# Fitting a nanobody to the strand and helix of a MoaD/ThiS protein

An exposed strand edge and the end of a helix present backbone groups that need hydrogen-bond partners, here among charged side chains that are costly to strip of water. That was the problem posed by this site on a MoaD/ThiS family protein from Thermoprotei. All structures and changes in binding below were computed, and none was checked by experiment.

Target sequence: MVVVKVFGYIADIVGWDEKSVDVKGEAELRELLESIVEQEKLVRIIELIGKGQAKILVNGVEASLSTIMQQGDEVAIIPLPSGG

Starting nanobody: QVQLQESGGGLVQAGGSLRLSCAASGRTDSIKAVGWFRQAPGKEREFVATIRFKADITYYTDSVKGRFTISRDNAKNTVYLQMNSLKPDDTAVYYCAAMAGPKSGSESEDEYDYWGQGTQVTVSS

Modelled complex:
């Protein structure tokens, strides 16, 4: 019931553009991504975010990997142009 | 060491239901997730569903969404796969698998450290 969408070359990294997961307890976005993204690819995404080359939106608002997910949330992982 | 034992397989008519169980024993405190895979005759084993024990995060392959439910009972160290609205295409040997340690992903067999022996599910038309 949480939908995760991936855009641009990030979809090429993970090999898909949309997946859904369900959460019953309290889960951070990182934990939710760990369920659907393989370790090496997740590390690459986290590096891109740290370099300002990608961002995560939750329900259209920029969010961090520590954001607590709720039923019905929509996650977008979006590439950013670096610098210029 | 972790040992996994599946049960609950059998023969069922299309439209019917079965509940599979995956009982874990041994060092069960190391288990972070349990997944179900299935292998039909002549096909590669494919991912069905997973549950991660932190927050009971569940994820399903598209072909079983809405029909199958994965759940667990902490007190019994047991994970269940409730299979409803069964179709002949669901016929397969079903395997449970356990993920120990900090691993990411769900669909690759390489992410699971321990495997059960499998239980046959046969759906007749």
């Amino acid at each position: 019931m949480v939908v995760v969408k991936v855009f641009g070359y990030i979809a090429d990294i993970v090999g898909w553009d949309e997946k859904s997961v369900d959460v019953k307890g309290e889960a951070e976005l990182r934990e939710l991504l760990e369920s659907i993204v393989e370790q090496e690819k997740l590390v690459r995404i986290i590096e891109l975010i740290g370099k300002g080359q990608a961002k995560i939106l939750v329900n259209g608002v920029e969010a961090s990997l520590s954001t607590i997910m709720q039923q019905g949330d929509e996650v977008a992982i979006i590439p950013l142009p670096s610098g210029g | 060491q972790v040992q996994l034992q599946e049960s609950g397989g059998g023969l069922v008519q299309a439209g019917g239901s079965l509940r599979l169980s995956c009982a874990a024993s041994g060092r069960t405190d190391s288990i972070k997730a349990v997944g179900w895979f299935r292998q039909a005759p002549g096909k590669e084993r494919e991912f069905v569903a997973t549950i991660r024990f932190k927050a009971d995060i569940t994820y399903y392959t598209d072909s079983v969404k809405g029909r199958f439910t994965i759940s667990r009972d902490n007190a019994k160290n047991t994970v269940y796969l409730q299979m409803n609205s069964l179709k002949p295409d669901d016929t397969a040997v079903y395997y449970c698998a356990a993920m120990a340690g900090p691993k990411s992903g769900s669909e690759s067999e390489d992410e699971y450290d321990y495997w059960g022996q499998g239980t046959q599910v046969t759906v007749s038309s």

Numbering runs sequentially along each chain, without an antibody scheme. The nanobody's CDR2 lay along the target's K19–A27 strand and loop and against the neighboring helix, while CDR3 met the helix end around E34–Q39. Each mutant was made from, and compared with, the best design so far, called the baseline.

## 1. S104T

In CDR3, S104 touched the target's E34 and Q39 and hydrogen-bonded to the backbone of E34 and V37. S104T was predicted to give a better binder and became the baseline. Threonine kept the side-on contacts but bonded to the backbone of V37 and Q39, and binder I57 gained contact with target L32. The added methyl may have helped orient the hydroxyl.

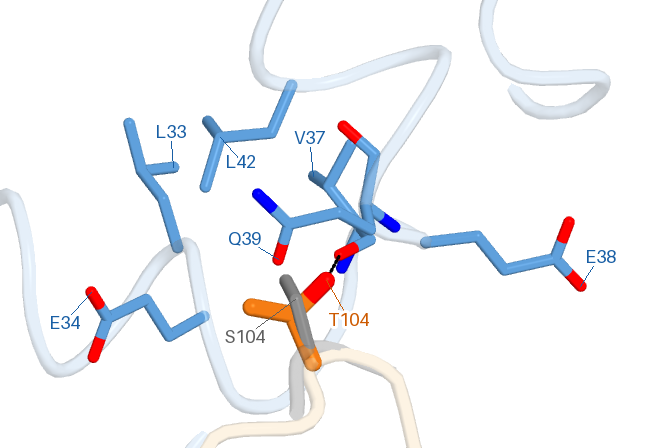
S104T beside target E34, V37 and Q39, with the old side chain gray, the new one orange and target residues blue. Throughout, dashed lines are the polar contacts of just the one model drawn; the text counts only contacts that most of the models share.

## 2. T104V

T104V removed the hydroxyl from the residue now bonded to the target's V37 and Q39 backbone. The computed effect was strongly unfavorable. The mutant could not be placed reliably on the target. Since valine is nearly threonine's shape, the hydroxyl was probably what mattered.

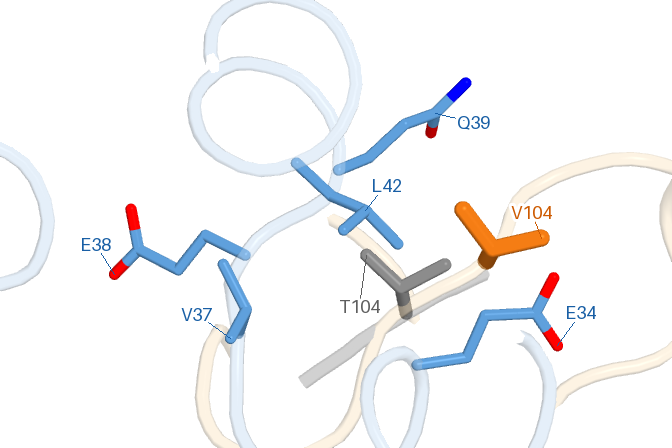
T104V with target E34, V37 and Q39.

## 3. R52F

R52, in CDR2, rested against target S35 and hydrogen-bonded to the E34 backbone. R52F was a predicted improvement and was carried forward. Phenylalanine kept only the S35 contact. Elsewhere, binder S106 gained a backbone bond with S35, S108 bonded to E38 and A55 reached E26, while I57 left L32. The ring may have let CDR3 settle more closely.

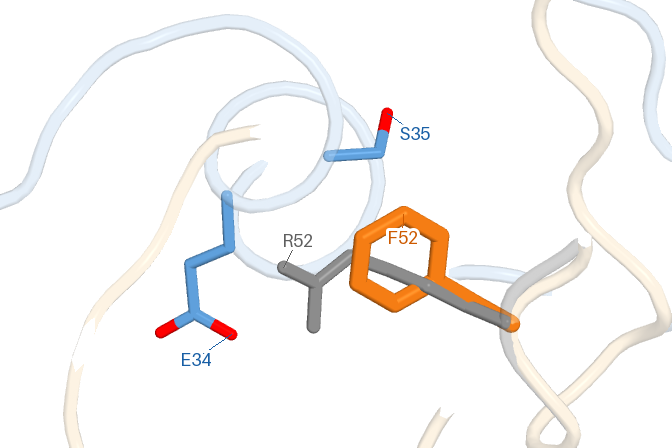
R52F with target E34 and S35.

## 4. T104Y

T104Y put a large ring where threonine touched target E34 and Q39 and bonded to the backbone. The mutant was likely much looser than the baseline. Tyrosine spread over E34, E38, Q39 and L42 without those hydrogen bonds, its hydroxyl presumably too far out to make them.

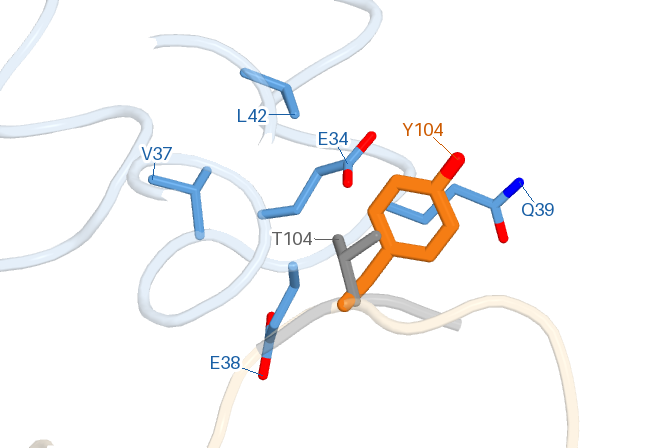
T104Y with target E34, E38, Q39 and L42.

## 5. T58R

T58, in CDR2, paired backbone to backbone with target D22. The computed outcome of T58R was positive for binding, and it joined the baseline. Arginine preserved that pairing and lay against target K24. The backbone bond to K24 passed from binder A55 to D56, and A55 lost some loop contacts. The longer side chain and adjusted pairing may both have helped; no new salt bridge appeared.

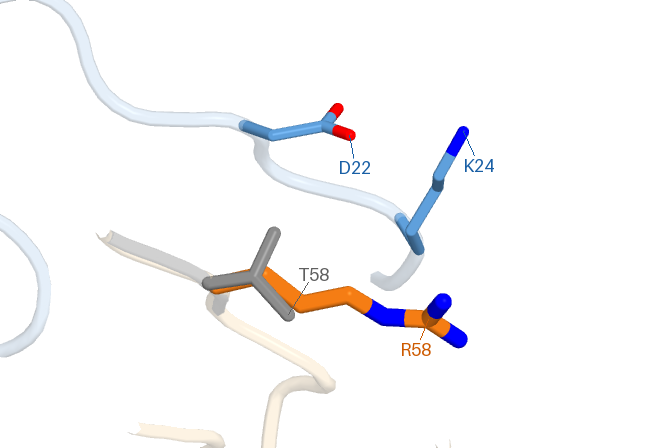
T58R with target D22 and K24.

## 6. G105T

G105, in CDR3, made backbone hydrogen bonds with target E34 and V37. G105T seemed, in the model, to diminish affinity sharply. Threonine touched E38, but those bonds disappeared, as did binder T104's bond to V37. A side chain probably kept the loop from approaching the helix end.

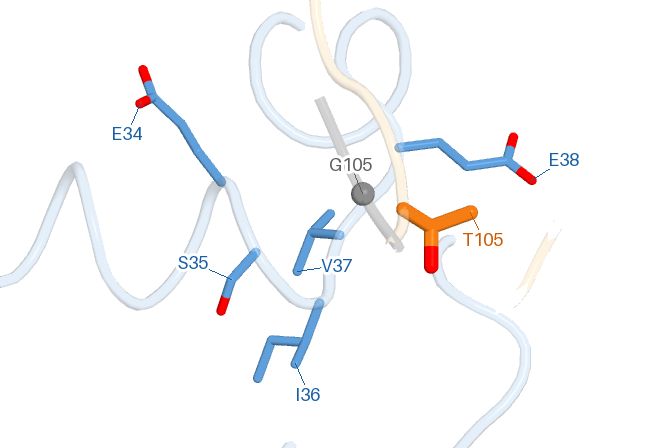
G105T with target E34, V37 and E38.

## 7. T104Y

T104Y was tried again, now alongside R58, with threonine still bonded to the target's V37 and Q39 backbone. It was predicted to leave a poorer binder, though by less than before. The ring again covered E34, E38, Q39 and L42, apparently a poor exchange for the hydrogen bonds.

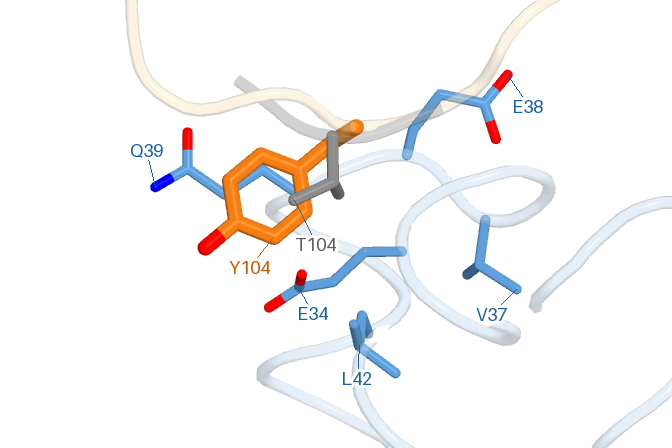
T104Y in the R58 background, with target E34, E38, Q39 and L42.

## 8. Y59K

Y59, in CDR2, lay against target K19 and I36 and hydrogen-bonded to K19. Y59K was computed to be highly unfavorable. No trustworthy binding arrangement emerged. Lysine would remove the ring and bring a positive charge near K19, and either could have been responsible.

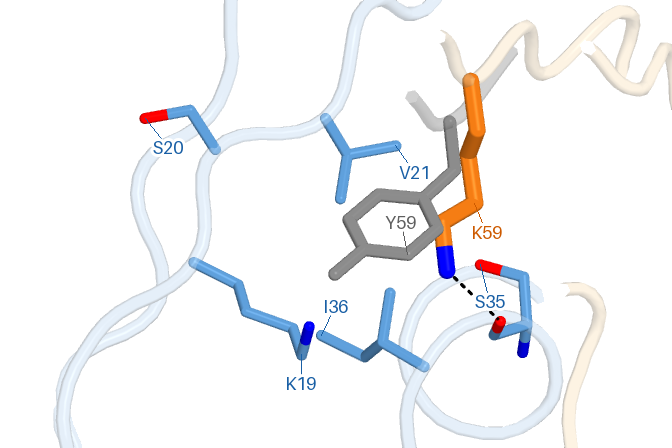
Y59K with target K19, V21 and I36.

## 9. Y59F

Y59F removed only the hydroxyl from that tyrosine beside target K19 and I36. The change was predicted to be about neutral, and tyrosine stayed. Phenylalanine lost the hydrogen bond but still touched both residues, suggesting that the ring did the useful work.

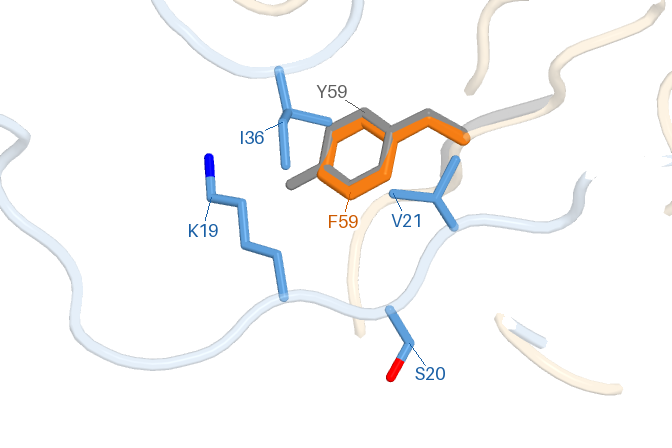
Y59F with target K19 and I36.

## 10. F52P

F52 rested against target S35. With F52P, the modelled binder was far looser than the baseline. Proline only grazed S35, binder K54 lost its salt bridge to E31, and A55 lost its hold on G25 and A27. Despite some new contacts elsewhere, proline's constrained backbone had probably distorted CDR2.

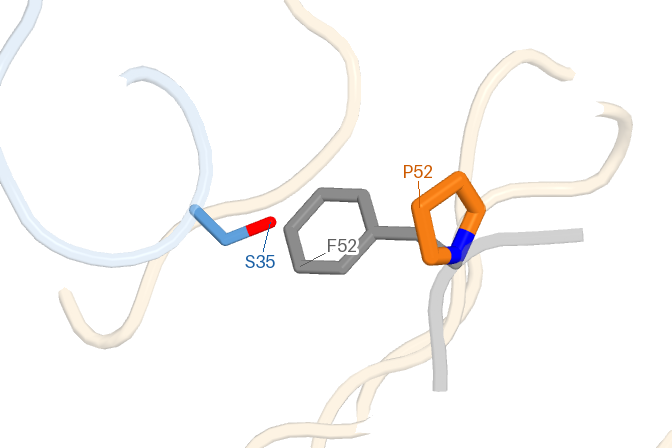
F52P with target S35.

## 11. E111K

E111, in CDR3, sat close to the like-charged target E38. The computed outcome of E111K was negative for binding. Lysine formed a salt bridge with E38, but binder G105 lost its backbone bond to V37. The ion pair may have been worth less than the loop geometry it disturbed.

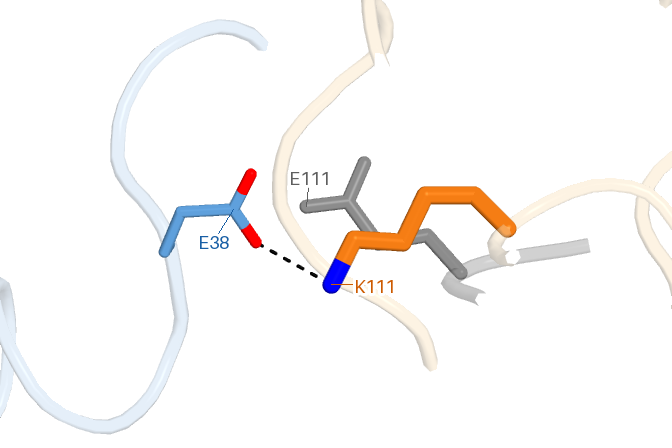
E111K with target E38.

## 12. T104H

T104H offered a smaller polar ring in place of the threonine bonded to the target's V37 and Q39 backbone. It was expected to diminish affinity. Histidine touched E34, E38 and Q39 without making those bonds, so polarity apparently needed the right reach as well.

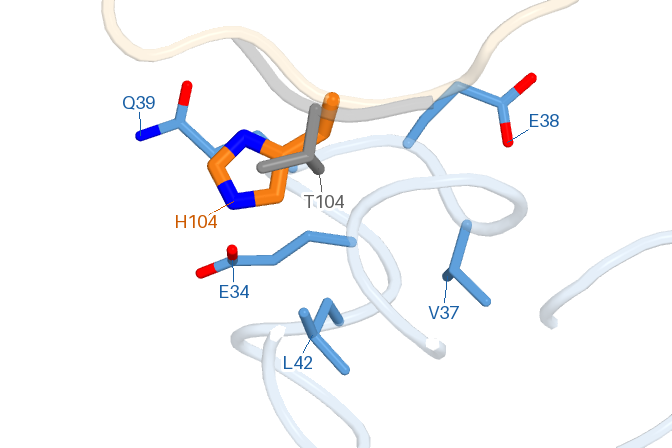
T104H with target E34, E38 and Q39.

## 13. G105N

G105N added an amide side chain to the glycine paired with target E34 and V37. The prediction was a much poorer binder. Asparagine touched V37 and E38, but the backbone pairing and binder T104's bond to V37 were lost. As with threonine, there seemed to be no room for a side chain.

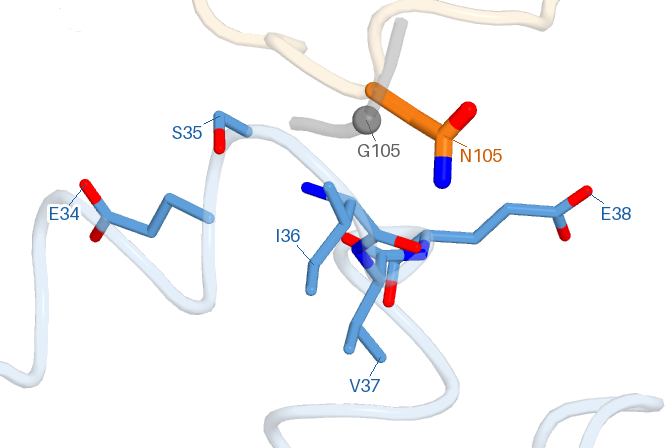
G105N with target E34, V37 and E38.

## 14. S106D

S106, in CDR3, bonded to the backbone of target S35 through its own backbone and side chain. S106D was computed to be strongly unfavorable. Aspartate abandoned S35 for a salt bridge with K19, while binder T104 lost its bond to V37 and Y59 left I36. A carboxylate cannot donate a hydrogen bond as serine does, which may have unseated the loop.

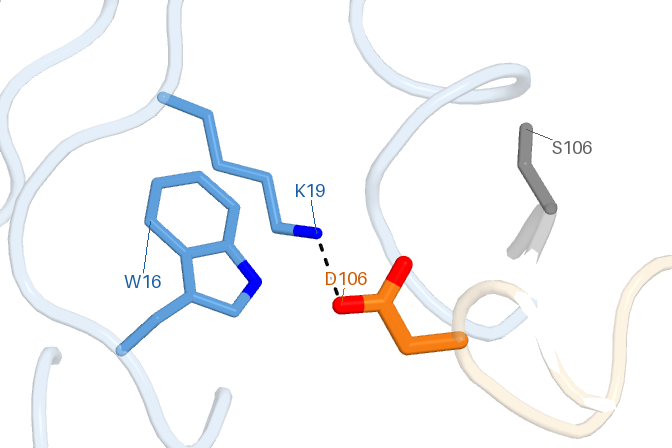
S106D with target W16 and K19, the old binder superimposed on the new pose.

## 15. S108H

S108, in CDR3, hydrogen-bonded to target E38. S108H was a roughly neutral change in predicted binding, so serine remained. Histidine kept the bond and added contact with E38, suggesting that this position had room to spare but gained little from filling it.

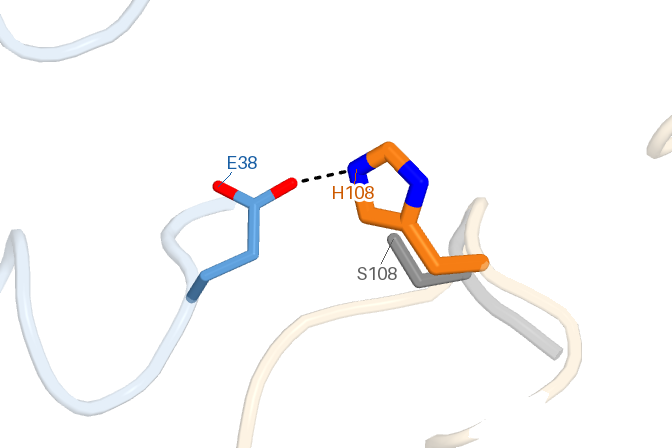
S108H with target E38.

## 16. T104K

T104K put a long, charged side chain where threonine touched target E34 and Q39 and bonded to the backbone. The mutant was likely far looser than the baseline. Lysine merely brushed the helix end, and binder G105 and S108 lost their bonds to V37 and E38. Nearby acids apparently could not compensate for losing the short hydroxyl.

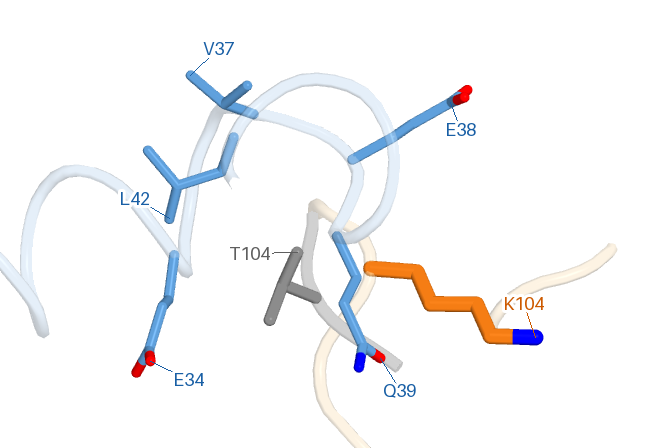
T104K with target E34, V37, E38 and Q39.

## The resulting design

The best design carried R52F/T58R/S104T. It was predicted to bind far better than the starting nanobody, with a confidently modelled interface.

Final nanobody: QVQLQESGGGLVQAGGSLRLSCAASGRTDSIKAVGWFRQAPGKEREFVATIFFKADIRYYTDSVKGRFTISRDNAKNTVYLQMNSLKPDDTAVYYCAAMAGPKTGSESEDEYDYWGQGTQVTVSS

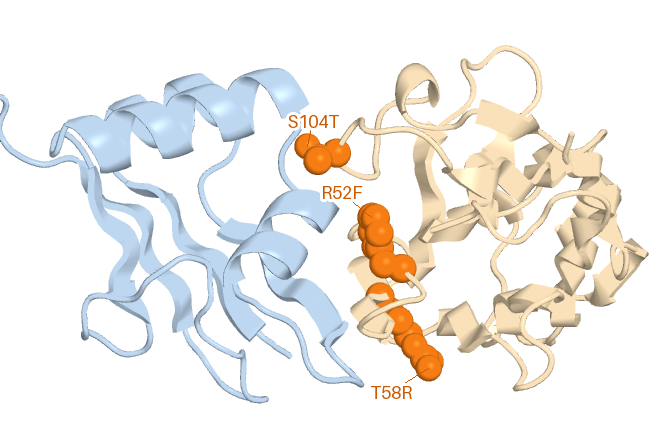
The final complex, with the target pale blue, the binder pale orange and the side chains changed from the start as orange spheres.

## What this target wants

The predictions favored close backbone recognition at the target's helix end, supplied by binder positions 104–106. Threonine did best at 104, with a short hydroxyl able to reach the backbone around V37 and Q39. Glycine was preferred at 105 and serine at 106, pairing with E34, V37 and S35. Position 108 accepted either serine or histidine as a partner for E38.

In CDR2, the models favored phenylalanine at 52 against target S35, arginine at 58 beside K24, and an aromatic ring at 59 against K19 and I36, with its hydroxyl optional. Backbone pairing with D22, K24 and G25 persisted, as did salt bridges from binder K54 to E31 and E107 to K19, though those salt bridges were never tested directly.

The predictions argued against valine or long and bulky residues at 104, side chains at 105, proline at 52 and lysine at 59. They also discouraged chasing charge at 106 or 111, where new salt bridges came with lost backbone hydrogen bonds and weaker computed binding.